# Mutating a nanobody against an antibiotic biosynthesis monooxygenase

The target is an antibiotic biosynthesis monooxygenase from Planctomycetota.

Target sequence, possibly a single domain: MKKKEAKNVITGFTHYTTKPGTGETFLFHCQAFMKQTRTESGCIHFELFQSHTCSTCFIIYHKWESAKVWEEHLNMKYTAEFINAINHIVDKVELIEASETPDTFV

Starting nanobody, numbered sequentially like the target: QVQLVESVGGLVQPGDSLRLSCAASGPLFALLYFAWFRQVPGKEREFVSHISVIGTTHYADSVEGRFTISRDSAKRTVYLQMNTLAPEDTAAYYCAAVPYAGNGIRRPETYDSWGQGTLVTVSS

Structure prediction before any mutation:
Amino acid sequence: MKKKEAKNVITGFTHYTTKPGTGETFLFHCQAFMKQTRTESGCIHFELFQSHTCSTCFIIYHKWESAKVWEEHLNMKYTAEFINAINHIVDKVELIEASETPDTFV
Amino acid sequence: QVQLVESVGGLVQPGDSLRLSCAASGPLFALLYFAWFRQVPGKEREFVSHISVIGTTHYADSVEGRFTISRDSAKRTVYLQMNTLAPEDTAAYYCAAVPYAGNGIRRPETYDSWGQGTLVTVSS
């Protein structure tokens, strides 16, 4: 296995806003999707959060060894199945790519 | 499913530029793959360009260096900037979308949503 440089790591936050009353359905679809995603060898993190102050607001925090691995995940059939399953219950999706800021204070 | 509407094409001269836009409806724009295809009457649809969810682009050899695909999530719009147009570029241009492209980004069968098409004519 080749070592990867730390700079190749890609972090993303996908924000979902769902329709009222659909949160349980959204979580149901997320459960299977997360199980499958976490088996991918290049998946470092894949975590779902629900806002405490907005019951229709969810975030998936996801971290990948590289952009290539992330793209491979996006191309999985079960990823498409997830997207199709949530299409009618989601009002908005926003994808934010990010990097960890350096820890400059010790 | 997403509804796709292409901008009006046009009649242009060789060497001209033209930008096509494709407006997409629906909440899942940020999670879709988009492509442009073109078709000359009597021929099969030909791959032109593709853009992934994360912005990775691919081009047919015949247009690489002349055409640029881009996406704007705020406007829910995909663009095809066409530079240095030649008579061989005359075709109906189609915008296409799918949540899963796999290894078939260049195949029309991969895409499940299509625009109605817009005609671009480059005079000879």

All structures and effects here are computed predictions, with no experimental confirmation.

## 1. L31D

L31D was predicted to weaken binding severely. In the starting design, our first baseline, CDR1 residue L31 lay against target I83 and V93. The mutant could not be placed reliably on the target, probably because a charged carboxylate is costly to bury against two hydrocarbon side chains.

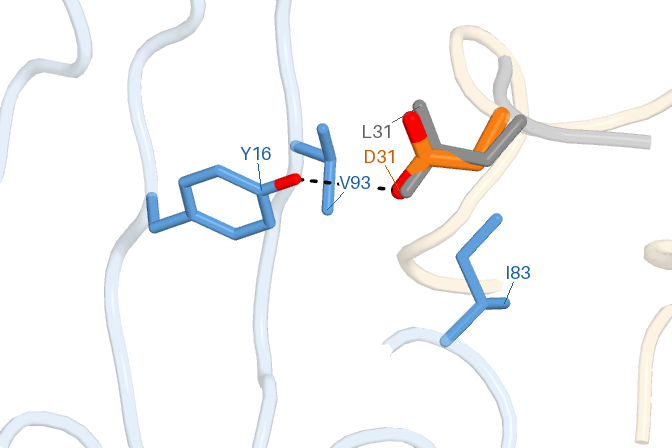
L31D near target Y16, I83 and V93, with the old side chain gray, the new one orange and target residues blue. In every panel, a dashed line is a polar contact in that particular model; the text goes by what most predictions agree on, which may be fewer bonds.

## 2. L28R + L31F

With L28R + L31F, much of the predicted affinity was lost. The two CDR1 leucines had covered target N87 and V90 (L28) and I83 and V93 (L31), and the mutant had no dependable binding position. Arginine's charge or phenylalanine's bulk may have suited this mostly nonpolar patch poorly, but the two cannot be separated here.

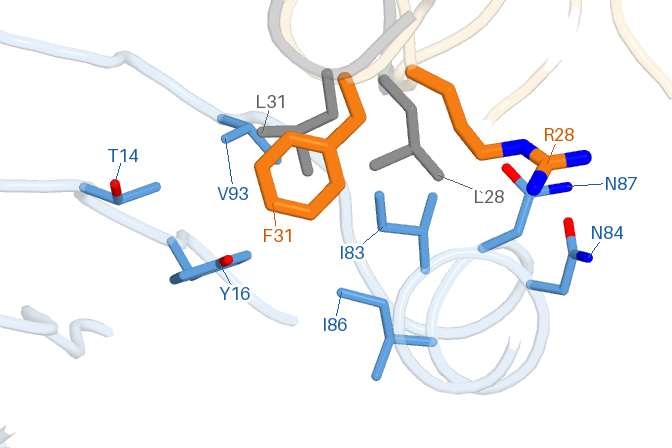
L28R + L31F laid onto the earlier design's pose, near target I83, N87 and V93.

## 3. L28S + V53L

The L28S + V53L mutant ended up binding far worse in the model. Serine removed most of the side chain that had met target N87 and V90, while leucine enlarged the CDR2 residue resting on target L74. No convincing complex emerged, and either mutation could have been responsible.

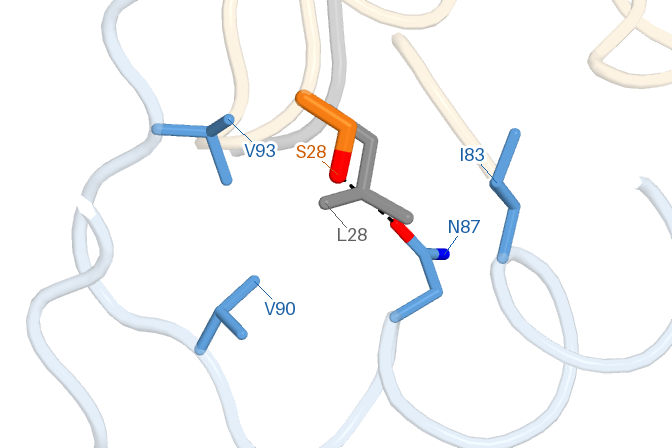
L28S beside target I83, N87, V90 and V93.

## 4. I54F

For predicted binding, I54F was very harmful. I54, in CDR2, had nestled against W70 and E71 on a target helix, and the mutant's placement was uncertain. Phenylalanine is also hydrophobic, so the likely problem was shape: a broad, rigid ring may not fit where a compact branched chain did.

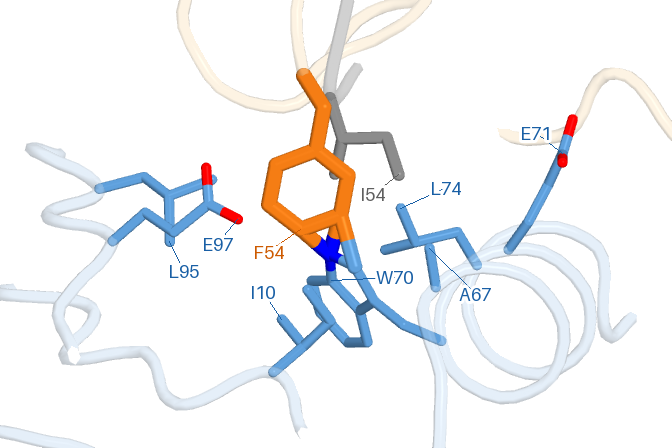
I54F among target A67, W70, E71 and L74.

## 5. P99V

By the model's reckoning, P99V made a far stronger binder, and it became the baseline. This CDR3 position touched target I83 both before and after, while binder L28 lost its contact with target V90, so the contacts do not explain the gain. Valine may have relieved proline's constraint on the loop while keeping a nonpolar surface.

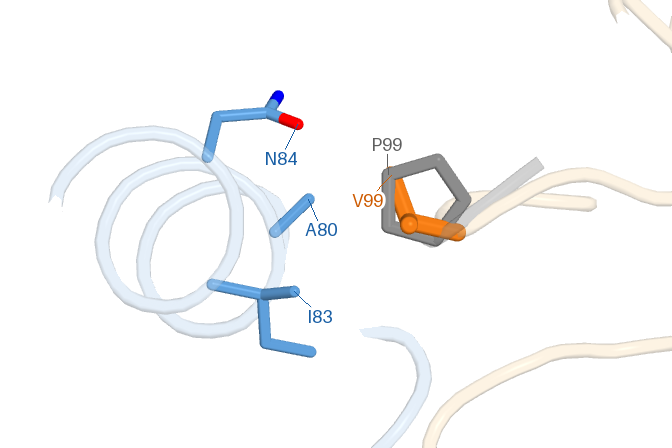
P99V next to target A80, I83 and N84.

## 6. S52L

Predicted binding decreased with S52L. The hydroxyl of S52, in CDR2, had formed a hydrogen bond with target E71. Leucine still touched that glutamate but had no side-chain donor, which probably left the carboxylate less well satisfied.

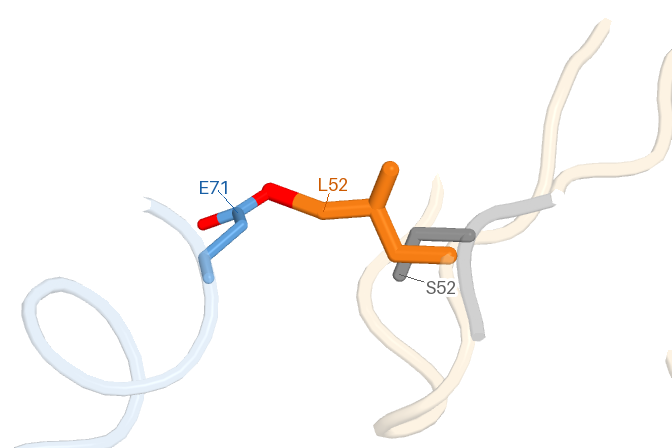
S52L facing target E71.

## 7. S52R

S52R was predicted to weaken binding. Arginine replaced the serine's hydrogen bond with a salt bridge to target E71, and binder V99 gained a contact with target A80. Complementary charge was apparently not enough. Together with S52L, this suggested that the position prefers a small polar side chain.

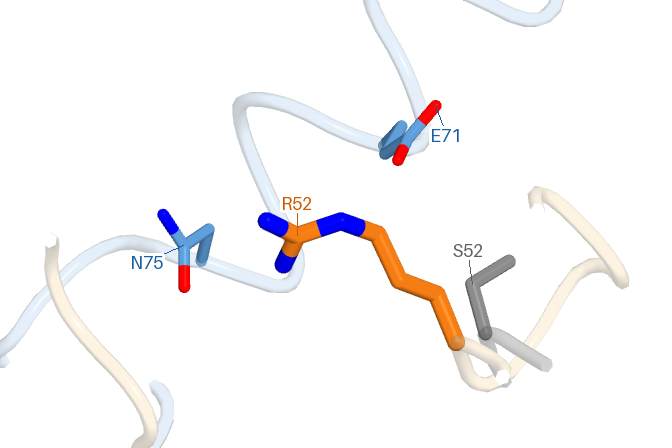
S52R near target E71 and N75.

## 8. L28M

With L28M, predicted affinity was neither gained nor lost, and the baseline kept its leucine. L28 had rested on target N87, whereas methionine lay against V90 and V93. The flexible, nonpolar chain seems to have traded one contact surface for another of similar value.

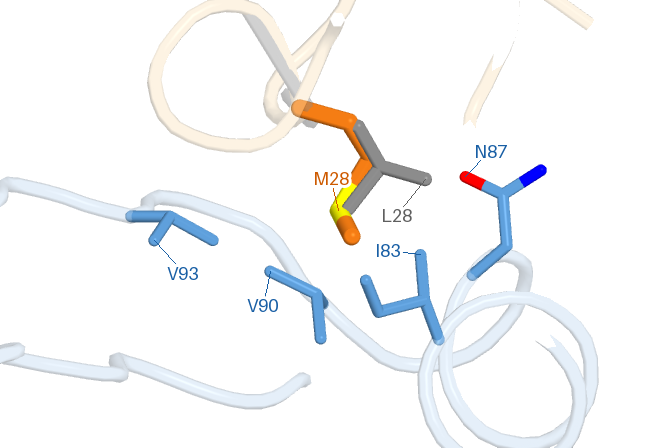
L28M among target I83, N87, V90 and V93.

## 9. P27G

The P27G mutant ended up a poorer binder in the prediction. The proline ring in CDR1 had sat on target V90 and D91, but glycine only grazed N87. Neighboring binder L28 also shifted from target N87 to V93. Removing the ring probably cost both contact surface and loop rigidity.

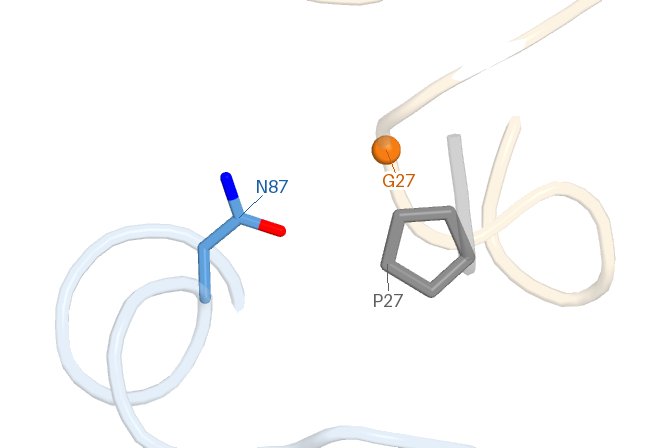
P27G near target N87, with the old binder laid onto the new pose.

## 10. Y100I

For modelled binding, Y100I was inconsequential, and it was not kept. In CDR3, Y100 had spanned target N75, M76, K77 and A80, while isoleucine reached only N75 and A80. Binder V99 picked up target A80, and binder Y33 lost a hydrogen bond to the backbone of target L74. The aromatic ring appeared dispensable.

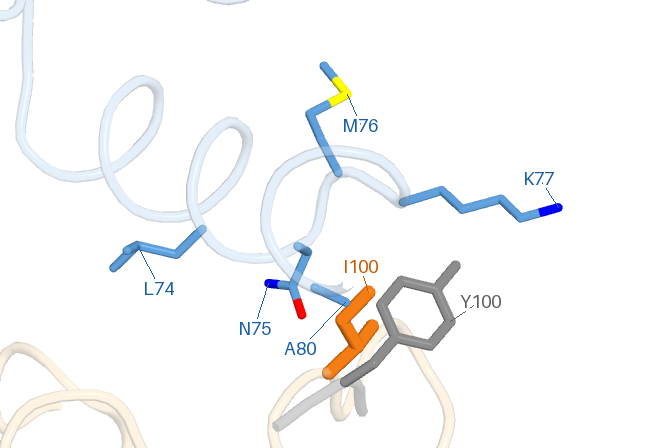
Y100I beside target N75, M76, K77 and A80.

## 11. L28G + V53R

The model judged L28G + V53R a far weaker binder than the baseline. Glycine removed the side chain touching target N87, and arginine put a long, charged group where valine had met target L74. The mutant had no well-defined position on the target. Both mutations were plausible liabilities, but neither was tested alone.

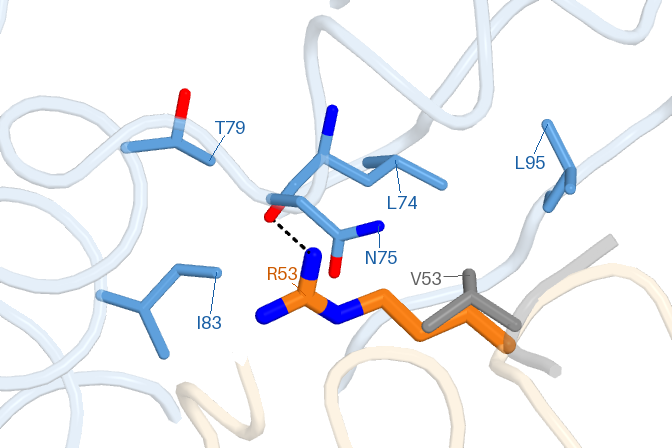
V53R near target L74, N75 and I83.

## 12. Y100R

Predicted binding increased with Y100R, which joined P99V in the baseline. Arginine kept tyrosine's contacts with target N75, K77 and A80, gave up M76, and added a hydrogen bond to the N75 backbone. Meanwhile, binder Y33 exchanged its bond to the target L74 backbone for one to E71. Arginine may suit this site because it combines a long stem for packing with a donor-rich tip, which isoleucine lacked.

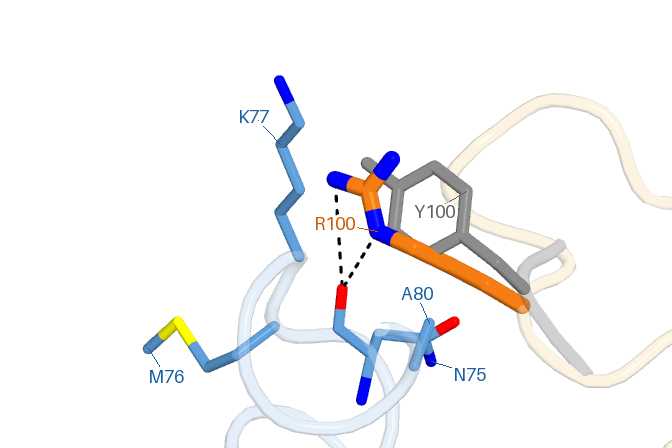
Y100R beside target N75, M76, K77 and A80.

## 13. L28I + Y33N

L28I + Y33N was predicted to strengthen binding, and both mutations were carried forward. Isoleucine touched target N87 just as leucine had. Y33, in CDR1, had hydrogen-bonded to target E71 and N75, whereas the shorter asparagine made no consistent contact. Binder A30 newly reached target E94, hinting that the loop had settled differently. Neither mutation can be credited alone, but the tyrosine's bonds were not essential in this combination.

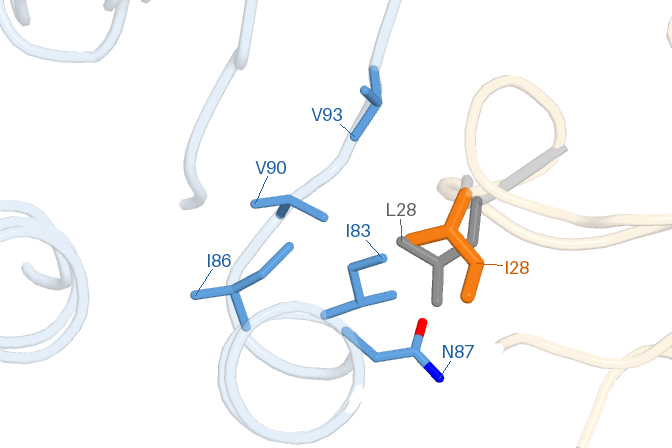
L28I among target I83, N87, V90 and V93.

## 14. R100Y

As a result of the reversion R100Y, predicted affinity was lost. Both side chains lay against target N75, M76, K77 and A80 in this background, but only arginine hydrogen-bonded to the N75 backbone. With the same neighbors in contact, that bond was the likeliest source of arginine's advantage.

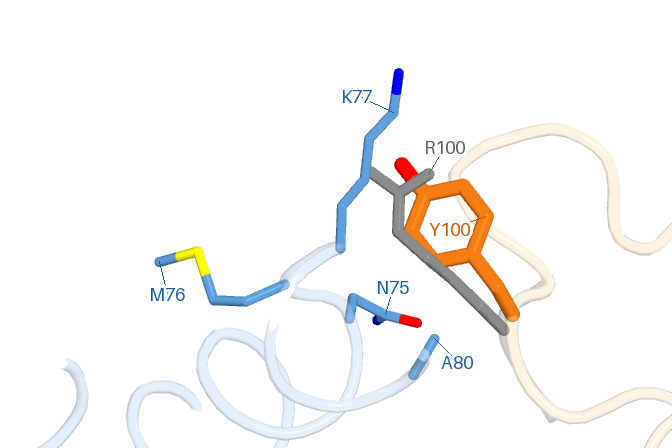
R100Y beside target N75, M76, K77 and A80.

## 15. P27E + G102N

P27E + G102N left the nanobody binding worse in the model. Glutamate kept proline's contacts with target V90 and D91 but lost the main-chain hydrogen bond that P27 made with target V93 in this baseline. Binder A30 also lost target E94. In CDR3, N102 preserved glycine's backbone bond to target N75. The contact losses pointed toward CDR1, where glutamate might also repel target D91, though a cost from G102N could not be excluded.

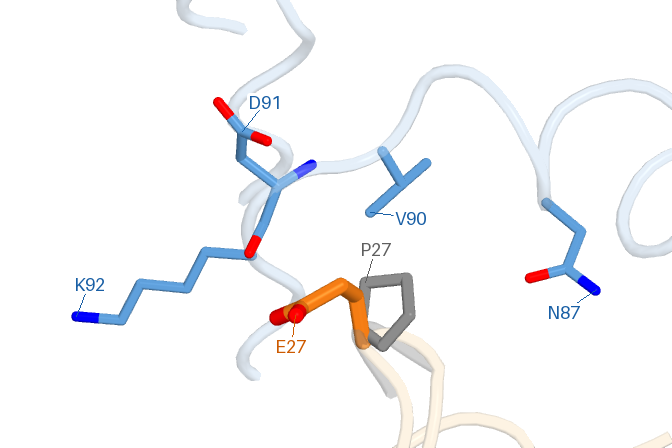
P27E near target N87, V90, D91 and K92.

## 16. A30G

For predicted binding, A30G was detrimental. In CDR1, alanine had fitted against V93 and E94 on a target strand, while glycine only brushed V93 and L95. A single methyl group apparently mattered, perhaps by filling a small gap and limiting backbone flexibility.

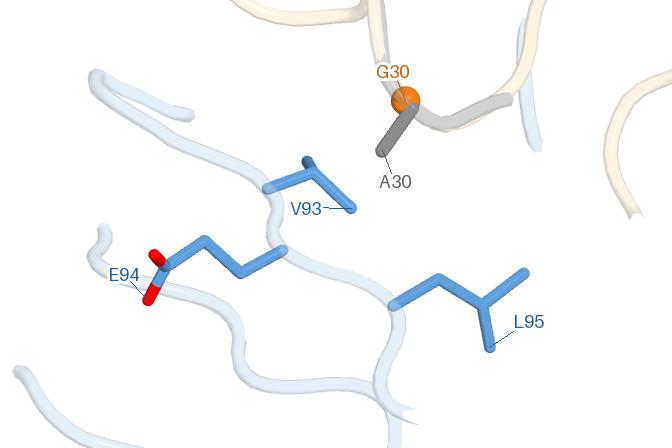
A30G alongside target V93, E94 and L95.

## 17. I54Y

By the model's estimate, I54Y produced a far weaker binder than the baseline. Isoleucine had sat against target A67, W70 and E71, but tyrosine made only glancing contact with E71, L74 and E97. As with I54F, the likely explanation was that an aromatic ring could not occupy isoleucine's place.

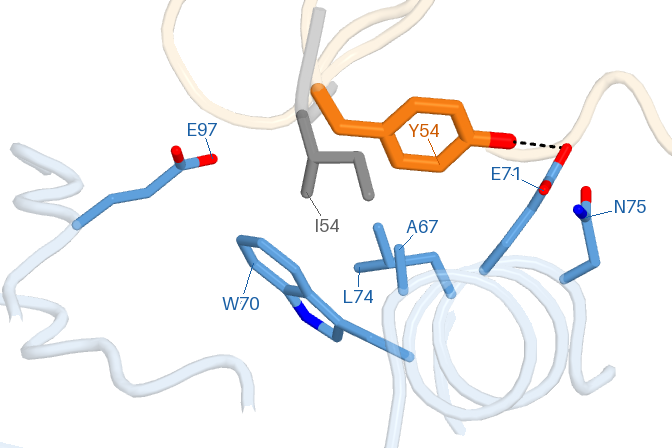
I54Y among target A67, W70, E71, L74 and E97.

## The final design and what this target wants

The best design was mutant 13, carrying L28I + Y33N + P99V + Y100R. It had a confidently modelled interface and was predicted to bind far better than the starting nanobody.

Final sequence: QVQLVESVGGLVQPGDSLRLSCAASGPIFALLNFAWFRQVPGKEREFVSHISVIGTTHYADSVEGRFTISRDSAKRTVYLQMNTLAPEDTAAYYCAAVVRAGNGIRRPETYDSWGQGTLVTVSS

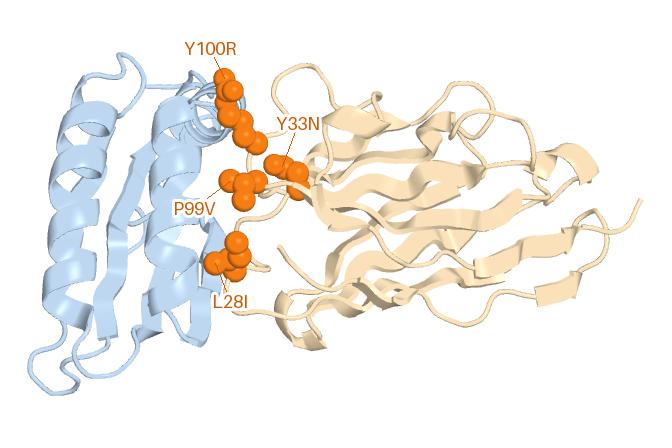
The final complex, with the target pale blue, the binder pale orange and side chains that differ from the start as orange spheres.

In CDR1, the predictions favor compact nonpolar side chains: P27 on target V90 and D91, A30 on target V93 and E94, and L31 on target I83 and V93. Position 28 accepted leucine, methionine or isoleucine, the last tested only alongside Y33N.

In CDR2, they favor the small donor S52 for target E71 and the branched I54 for target A67, W70 and E71. Valine remains the safest choice at 53, against target L74, although it was never mutated alone.

In CDR3, they favor V99 against target A80 and I83, and R100 lying along target N75, M76, K77 and A80. Target N75 receives hydrogen bonds from both R100 and the backbone of G102.

The predictions argue against glycine at 27 or 30, aspartate at 31, aromatic rings at 54, and large side chains at 52, even one that forms a salt bridge. Overall, they favor closely fitting nonpolar groups, with hydrogen-bonding partners placed at target E71 and N75.